Review of a minibinder against a CUB domain-containing protein

The target is a CUB domain-containing protein from Ovalentaria.

Target sequence, possibly a single domain: LWLSINCNVVLTEAQGDFTSPCYPQKYPNSHTCKWTMQAPTGFIIQLSFLDFELEEAQDCMYDRVVVNTGSTESKFCGLTARGLTLNSTRNVMEVSFISDFSIQKKGFTVSFQHDLKQAVGMLL

Starting binder: GAEAALKAFFMMAIVKLADMLNRERVPFSDAKLMELGEGAVESSRSAEELRHHLREIQREIEEANPEPIEEIEQHFEGAEEMLEEIERAFQ

All structures and binding effects here are computational predictions, not experimental measurements.

The first mutant combines M12T and G78T. Binder Met12 packs against target Phe101, while Gly78 only grazes Phe101 and Ser102. Predicted affinity matches that of the starting design, which remains the working design. Both threonines make only glancing contact, and binder Glu70 and Met82 lose their contacts with target Lys26 and Phe101, apparently at little net cost.

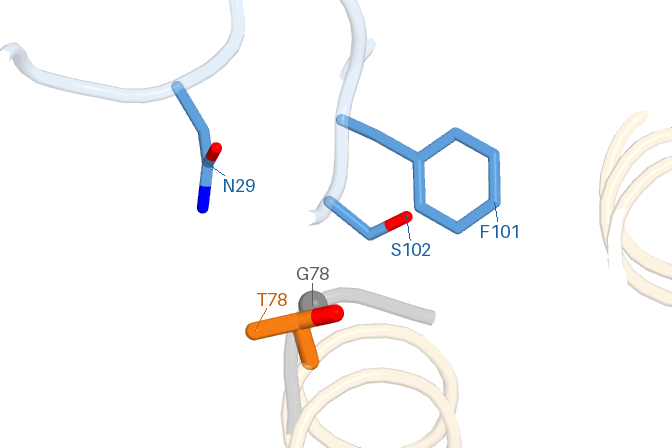
G78T near target Asn29, Phe101 and Ser102, with the old side chain gray, the new one orange and target residues blue. Only one of the repeated predictions is pictured each time, with dashes for its possible hydrogen bonds; the discussion ignores those that don't recur across predictions.

E70A and M82I alter a salt bridge to target Lys26 and packing against target Trp2 and Phe101, respectively. This form is predicted to perform worse than the working design. Ala70 has no steady contact, and Ile82 keeps only Phe101. Either the missing charge or isoleucine's shorter reach could be responsible.

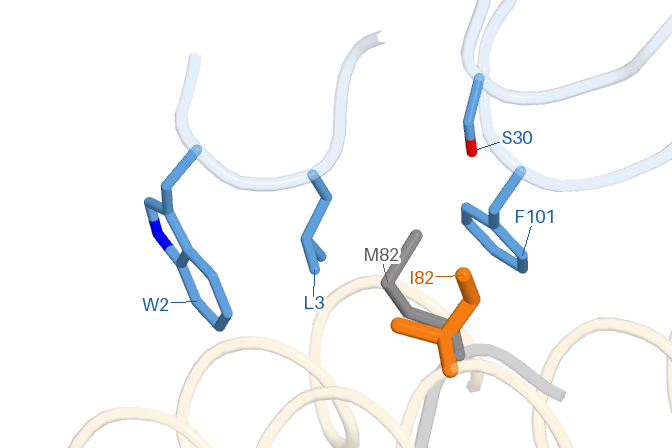
M82I beside target Trp2, Leu3, Ser30 and Phe101.

Next come A13Y, at an alanine lying against target Phe101, and E70Q, at the partner of target Lys26. Here the pair keeps predicted binding steady and is not adopted. Tyr13 still packs on Phe101, while Gln70 loses the bridge. That bridge looks dispensable, which casts more suspicion on M82I in the previous mutant.

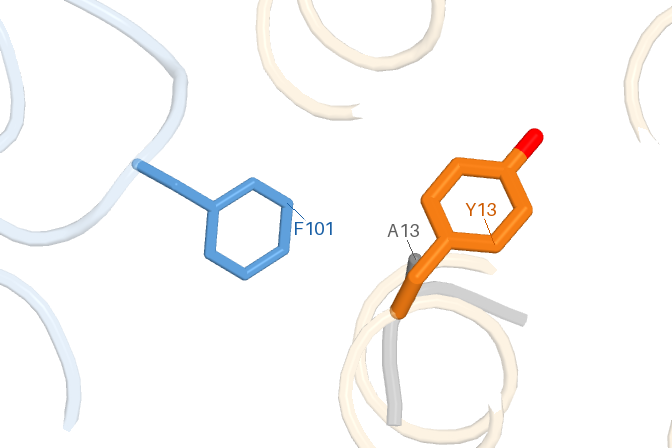
A13Y beside target Phe101.

S43N changes a serine with no steady target contact, and H75V a histidine that packs on target Phe101 and Ser102 and hydrogen-bonds to the latter. Predicted affinity increases, and this becomes the working design. Val75 packs on target Phe101 and Ile103, and binder Gln74 now meets Ile103, although the Glu70 bridge lapses. Asn43 makes no steady contact, so the likelier explanation is that a compact nonpolar side chain suits this hydrophobic patch.

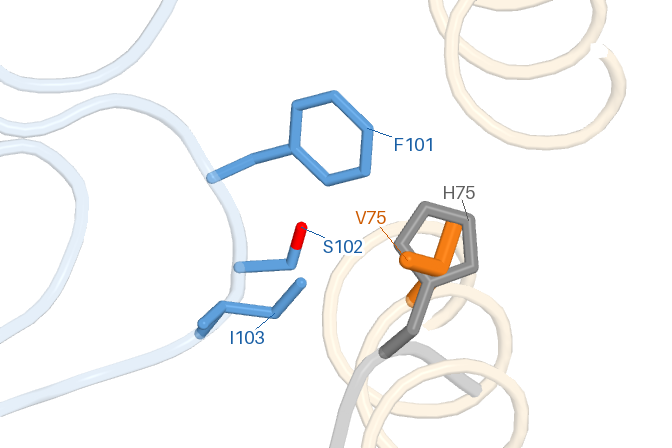
H75V among target Phe101, Ser102 and Ile103.

K16R and E71R change two charged binder residues. Lys16 forms salt bridges with target Glu55 and Asp100, packs on Tyr62 and Phe101, and hydrogen-bonds to Ser102, including its backbone. Glu71 packs on target Ile103 and pairs with Lys105. This form performs far worse in the prediction, with no reliable bound structure. Arg71 could repel Lys105, and the bulkier Arg16 could disturb the lysine's network.

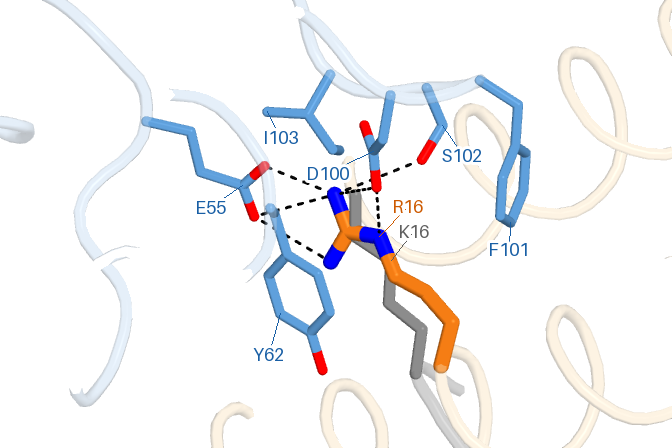
K16R with target Glu55, Tyr62, Asp100, Phe101 and Ser102.

The next mutant carries I61V, Q74E and V75H. Binder Ile61 has no steady target contact, Gln74 touches target Ile103, and Val75 touches Phe101 and Ile103. Here the mutations lower predicted binding. Glu74 bridges to target Lys26 and His75 regains its Ser102 hydrogen bond, but neither packs on Ile103, and binder Arg23 loses a hydrogen bond to the backbone of target Glu56. The new polar contacts seem not to repay those losses.

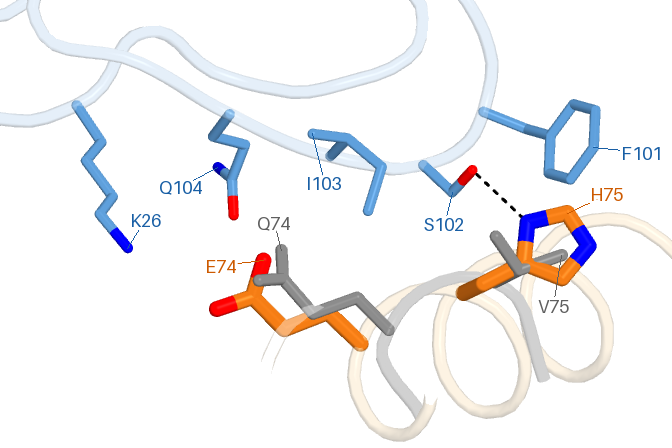
V75H and Q74E near target Lys26, Phe101, Ser102 and Ile103.

E24Y and A89I replace two binder residues without steady target contacts. Predicted affinity rises, and both are carried into the working design. Neither new side chain engages the target consistently, so the contacts do not explain the gain.

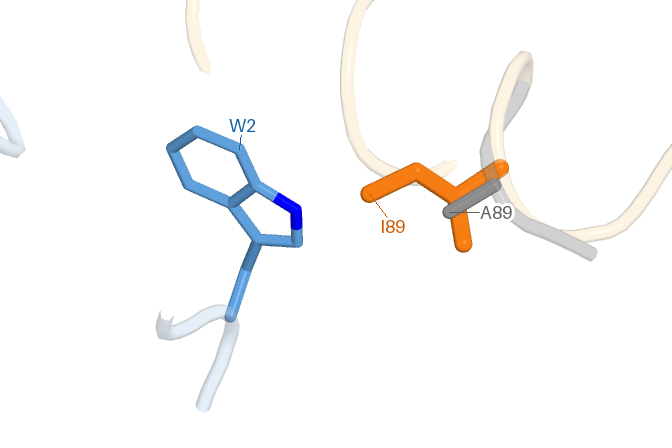
A89I with target Trp2.

K16E alters the lysine between target Glu55 and Asp100, and R23K the arginine bonded to the backbone of target Glu56. This form is expected to perform far worse than the working design, and no dependable complex emerges. Glutamate would face two acidic side chains, making repulsion a plausible cause, though R23K may contribute.

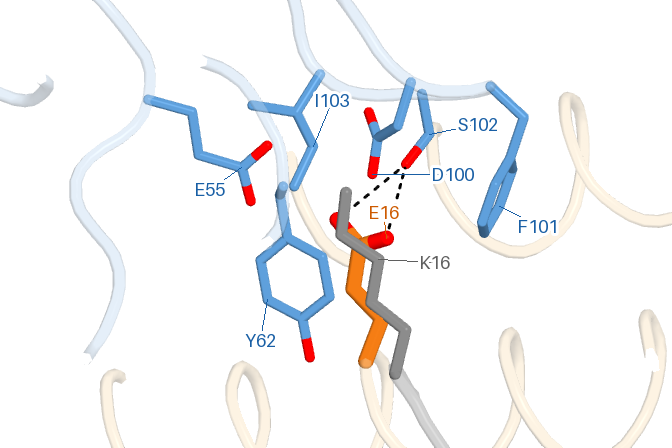
K16E with target Glu55, Tyr62, Asp100 and Ser102.

H52E, E71D and Q74E come together. Binder His52 has no steady target contact, Glu71 meets target Ile103 and Lys105, and Gln74 now both packs on Ile103 and hydrogen-bonds to the Gln104 backbone. Predicted binding holds steady, so the working design stands. Asp71 and Glu74 preserve these contacts, and Glu74 adds a bridge to target Lys26. Its tolerance here suggests that V75H was the costlier change in their earlier pairing.

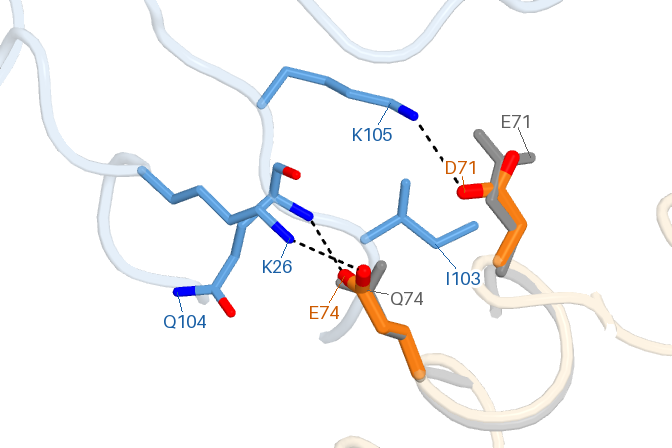
Q74E and E71D near target Lys26, Ile103, Gln104 and Lys105.

F9M, Q74H and V75Q all concern one target loop: binder Phe9 packs on Phe101, Gln74 contacts Ile103 and Gln104, and Val75 now spans Phe101 to Ile103. Predicted affinity falls sharply. Met9 and Gln75 still reach Phe101, and Gln75 bonds to Ser102, but His74 only brushes the target. Binder Met12 and Ala79 also lose Phe101, suggesting a general loosening around that ring.

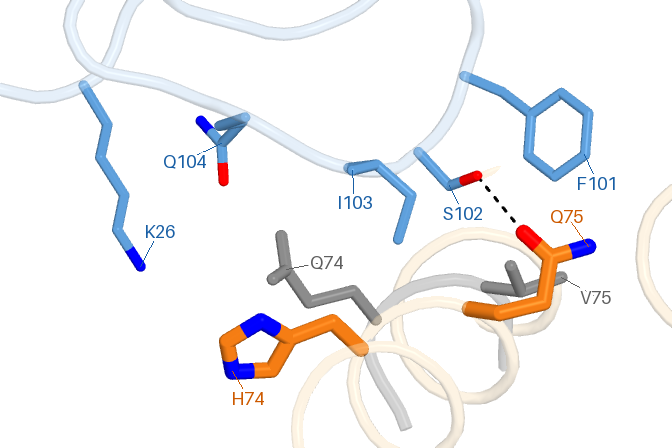
V75Q and Q74H near target Lys26, Phe101, Ser102 and Ile103.

F9I and A79Y change two residues packed on target Phe101, while Q74Y changes the partner of target Ile103 and Gln104. This form is predicted to perform far worse, and it cannot be placed on the target with confidence. Tyrosine may be too large for the space alanine occupies, but no single mutation can be blamed.

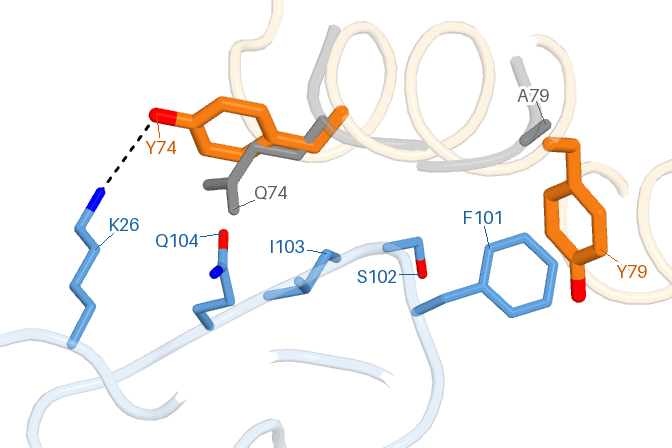
Q74Y and A79Y near target Phe101, Ser102, Ile103 and Gln104.

K16R, at the lysine bridging target Glu55 and Asp100, is now paired with M82Q, at the methionine against target Trp2 and Phe101. Here predicted binding drops steeply. Arg16 keeps both salt bridges but loses the hydrogen bond to the Ser102 backbone, and polar Gln82 merely skims target Ser30 and Phe101. Positive charge alone may be insufficient at 16, although lost hydrophobic packing at 82 could also explain the drop.

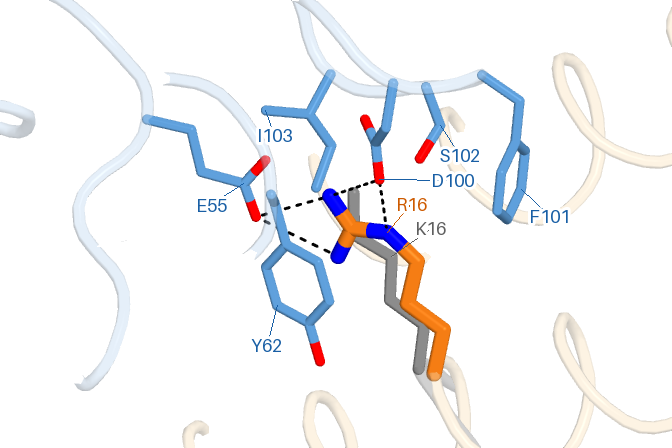
K16R among target Glu55, Tyr62, Asp100, Phe101 and Ser102.

The following mutant has F9H, K16N and I86T. Binder Phe9 lies on target Phe101, Lys16 pairs with Glu55 and Asp100, and Ile86 has no steady contact. Predicted affinity is greatly decreased, with no trustworthy binding arrangement. Asparagine lacks lysine's charge and reach, and the other two mutations make nonpolar positions more polar, so several causes are possible.

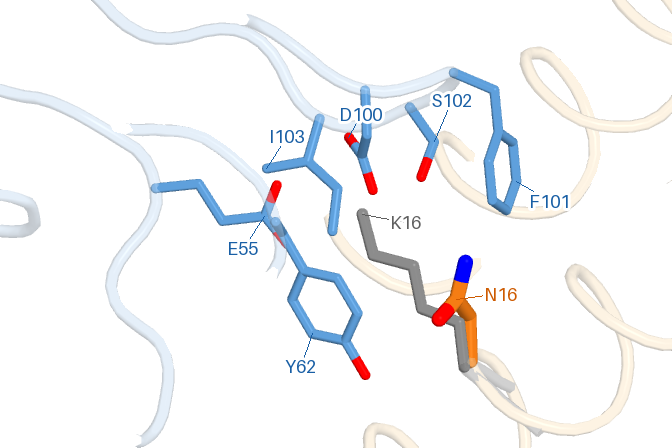
K16N, laid onto the earlier design's pose, with target Glu55, Tyr62 and Asp100.

Q74N shortens the side chain contacting target Ile103 and Gln104, and V75L enlarges the one resting on Phe101, Ser102 and Ile103. The modelled form performs far worse than the working design. Asn74 only grazes Ser102, and Leu75 keeps Phe101 and Ser102 but not Ile103. Length and shape seem to matter here, since chemically similar replacements both lose Ile103.

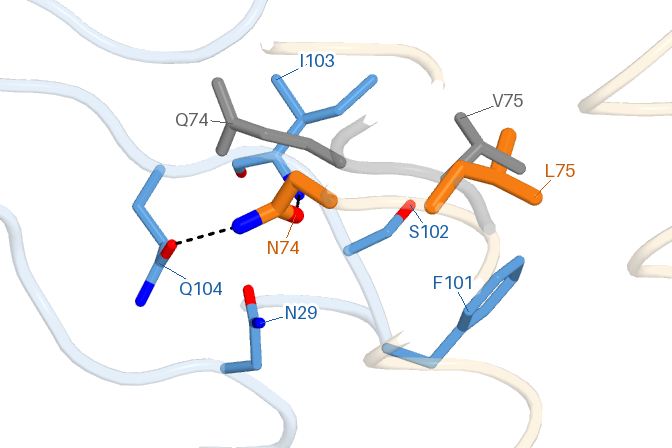
V75L and Q74N near target Phe101, Ser102, Ile103 and Gln104.

A5R, M20V and E85D follow. Binder Ala5 and Glu85 lightly touch target Leu1 and Trp2, respectively, and Met20 packs on Ile103. Here the mutations raise predicted binding, and all three enter the working design. None makes a firm contact, but binder Arg23 gains a salt bridge to target Glu55, and Phe90 packs on target Leu3. The benefit may therefore be indirect, through a small change in how the helices sit.

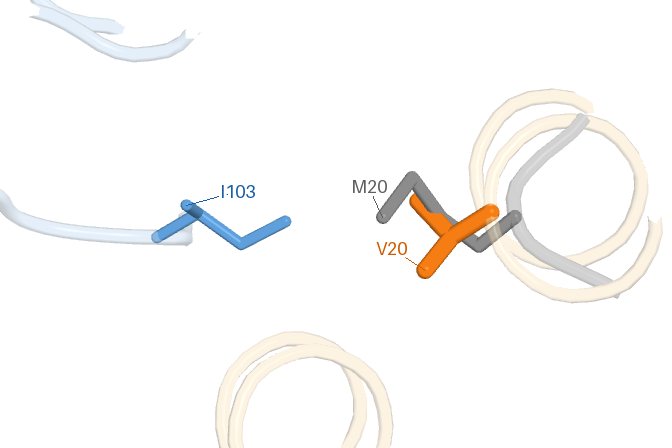
M20V beside target Ile103.

R23H changes that new partner of target Glu55, and I89L an isoleucine that now packs on target Leu3. Predicted affinity decreases. Leu89 retains Leu3, whereas His23 has no steady contact. The lost salt bridge is the likelier cause, histidine being shorter than arginine and mostly uncharged.

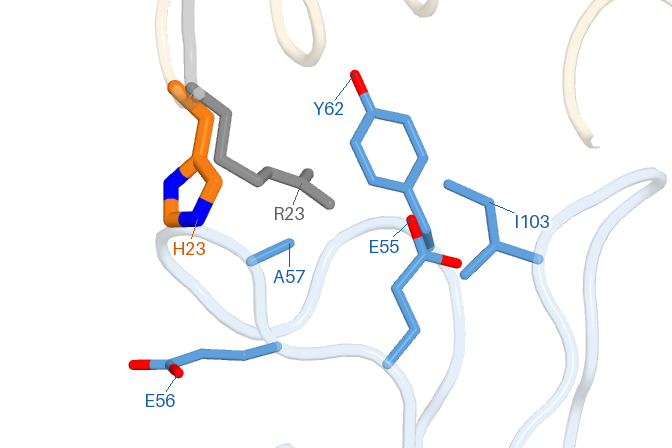
R23H near target Glu55, Glu56 and Tyr62.

K16E, at the partner of target Glu55 and Asp100, is combined with I86V, at a residue just brushing target Leu3. This form is predicted to perform far worse and yields no convincing complex. With so mild a companion mutation, charge reversal at 16 is the probable cause.

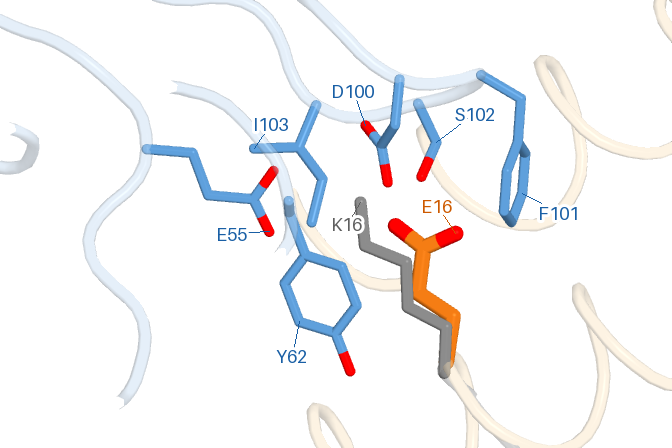
K16E, laid onto the earlier design's pose, with target Glu55, Tyr62 and Asp100.

K16N and R23N replace two binder residues that bridge to target Glu55, with Lys16 also reaching Asp100. Here predicted binding is much lower, and the bound position is again uncertain. Two short, neutral amides presumably leave the acidic patch without a counter-charge.

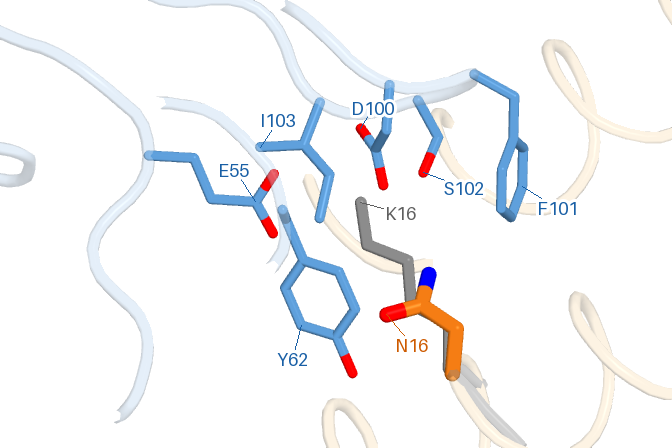
K16N, laid onto the earlier design's pose, with target Glu55, Asp100 and Ser102.

The best design overall carries A5R, M20V, E24Y, S43N, H75V, E85D and A89I. It is predicted to bind far better than the start, with a confidently modelled interface.

Final binder: GAEARLKAFFMMAIVKLADVLNRYRVPFSDAKLMELGEGAVENSRSAEELRHHLREIQREIEEANPEPIEEIEQVFEGAEEMLEDIERIFQ

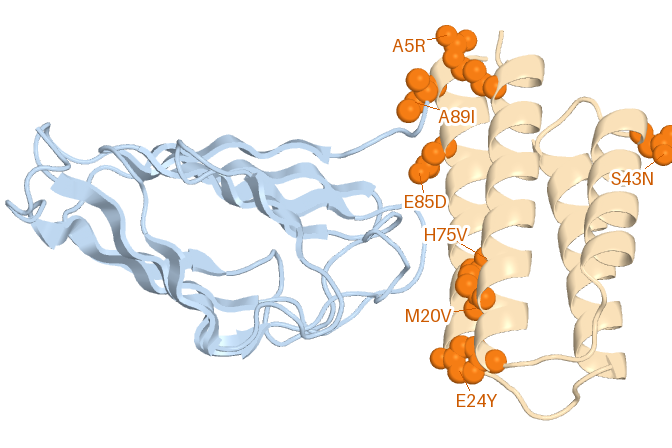
The final complex, with the target pale blue, the binder pale orange and side chains that differ from the start as orange spheres.

The predictions favor a binder that supplies positive charge to target Glu55 and Asp100 and surrounds target Phe101 and Ile103 with closely fitting side chains. Binder Lys16 appears central: every mutant replacing it, even with arginine, fares far worse, though each carries other mutations too. Arg23 adds a second bridge to Glu55. Binder Phe9, Met12, Ala13, Val75 and Ala79 enclose Phe101, with small, branched valine preferred at 75. Position 74 suits glutamine or glutamate, long enough to reach target Ile103 and the Gln104 backbone.

At the edges, the models favor an acidic residue at binder position 71 for target Lys105, and hydrophobic Met82, Ile89 and Phe90 against target Leu3. The bridge from binder Glu70 to target Lys26 is present in the final model but seems optional. The changes to avoid, on these predictions, are replacing Lys16, removing the charge at 23, crowding Phe101 at position 79, making 82 polar, and giving up packing on Ile103 at 74 and 75 for an extra polar contact.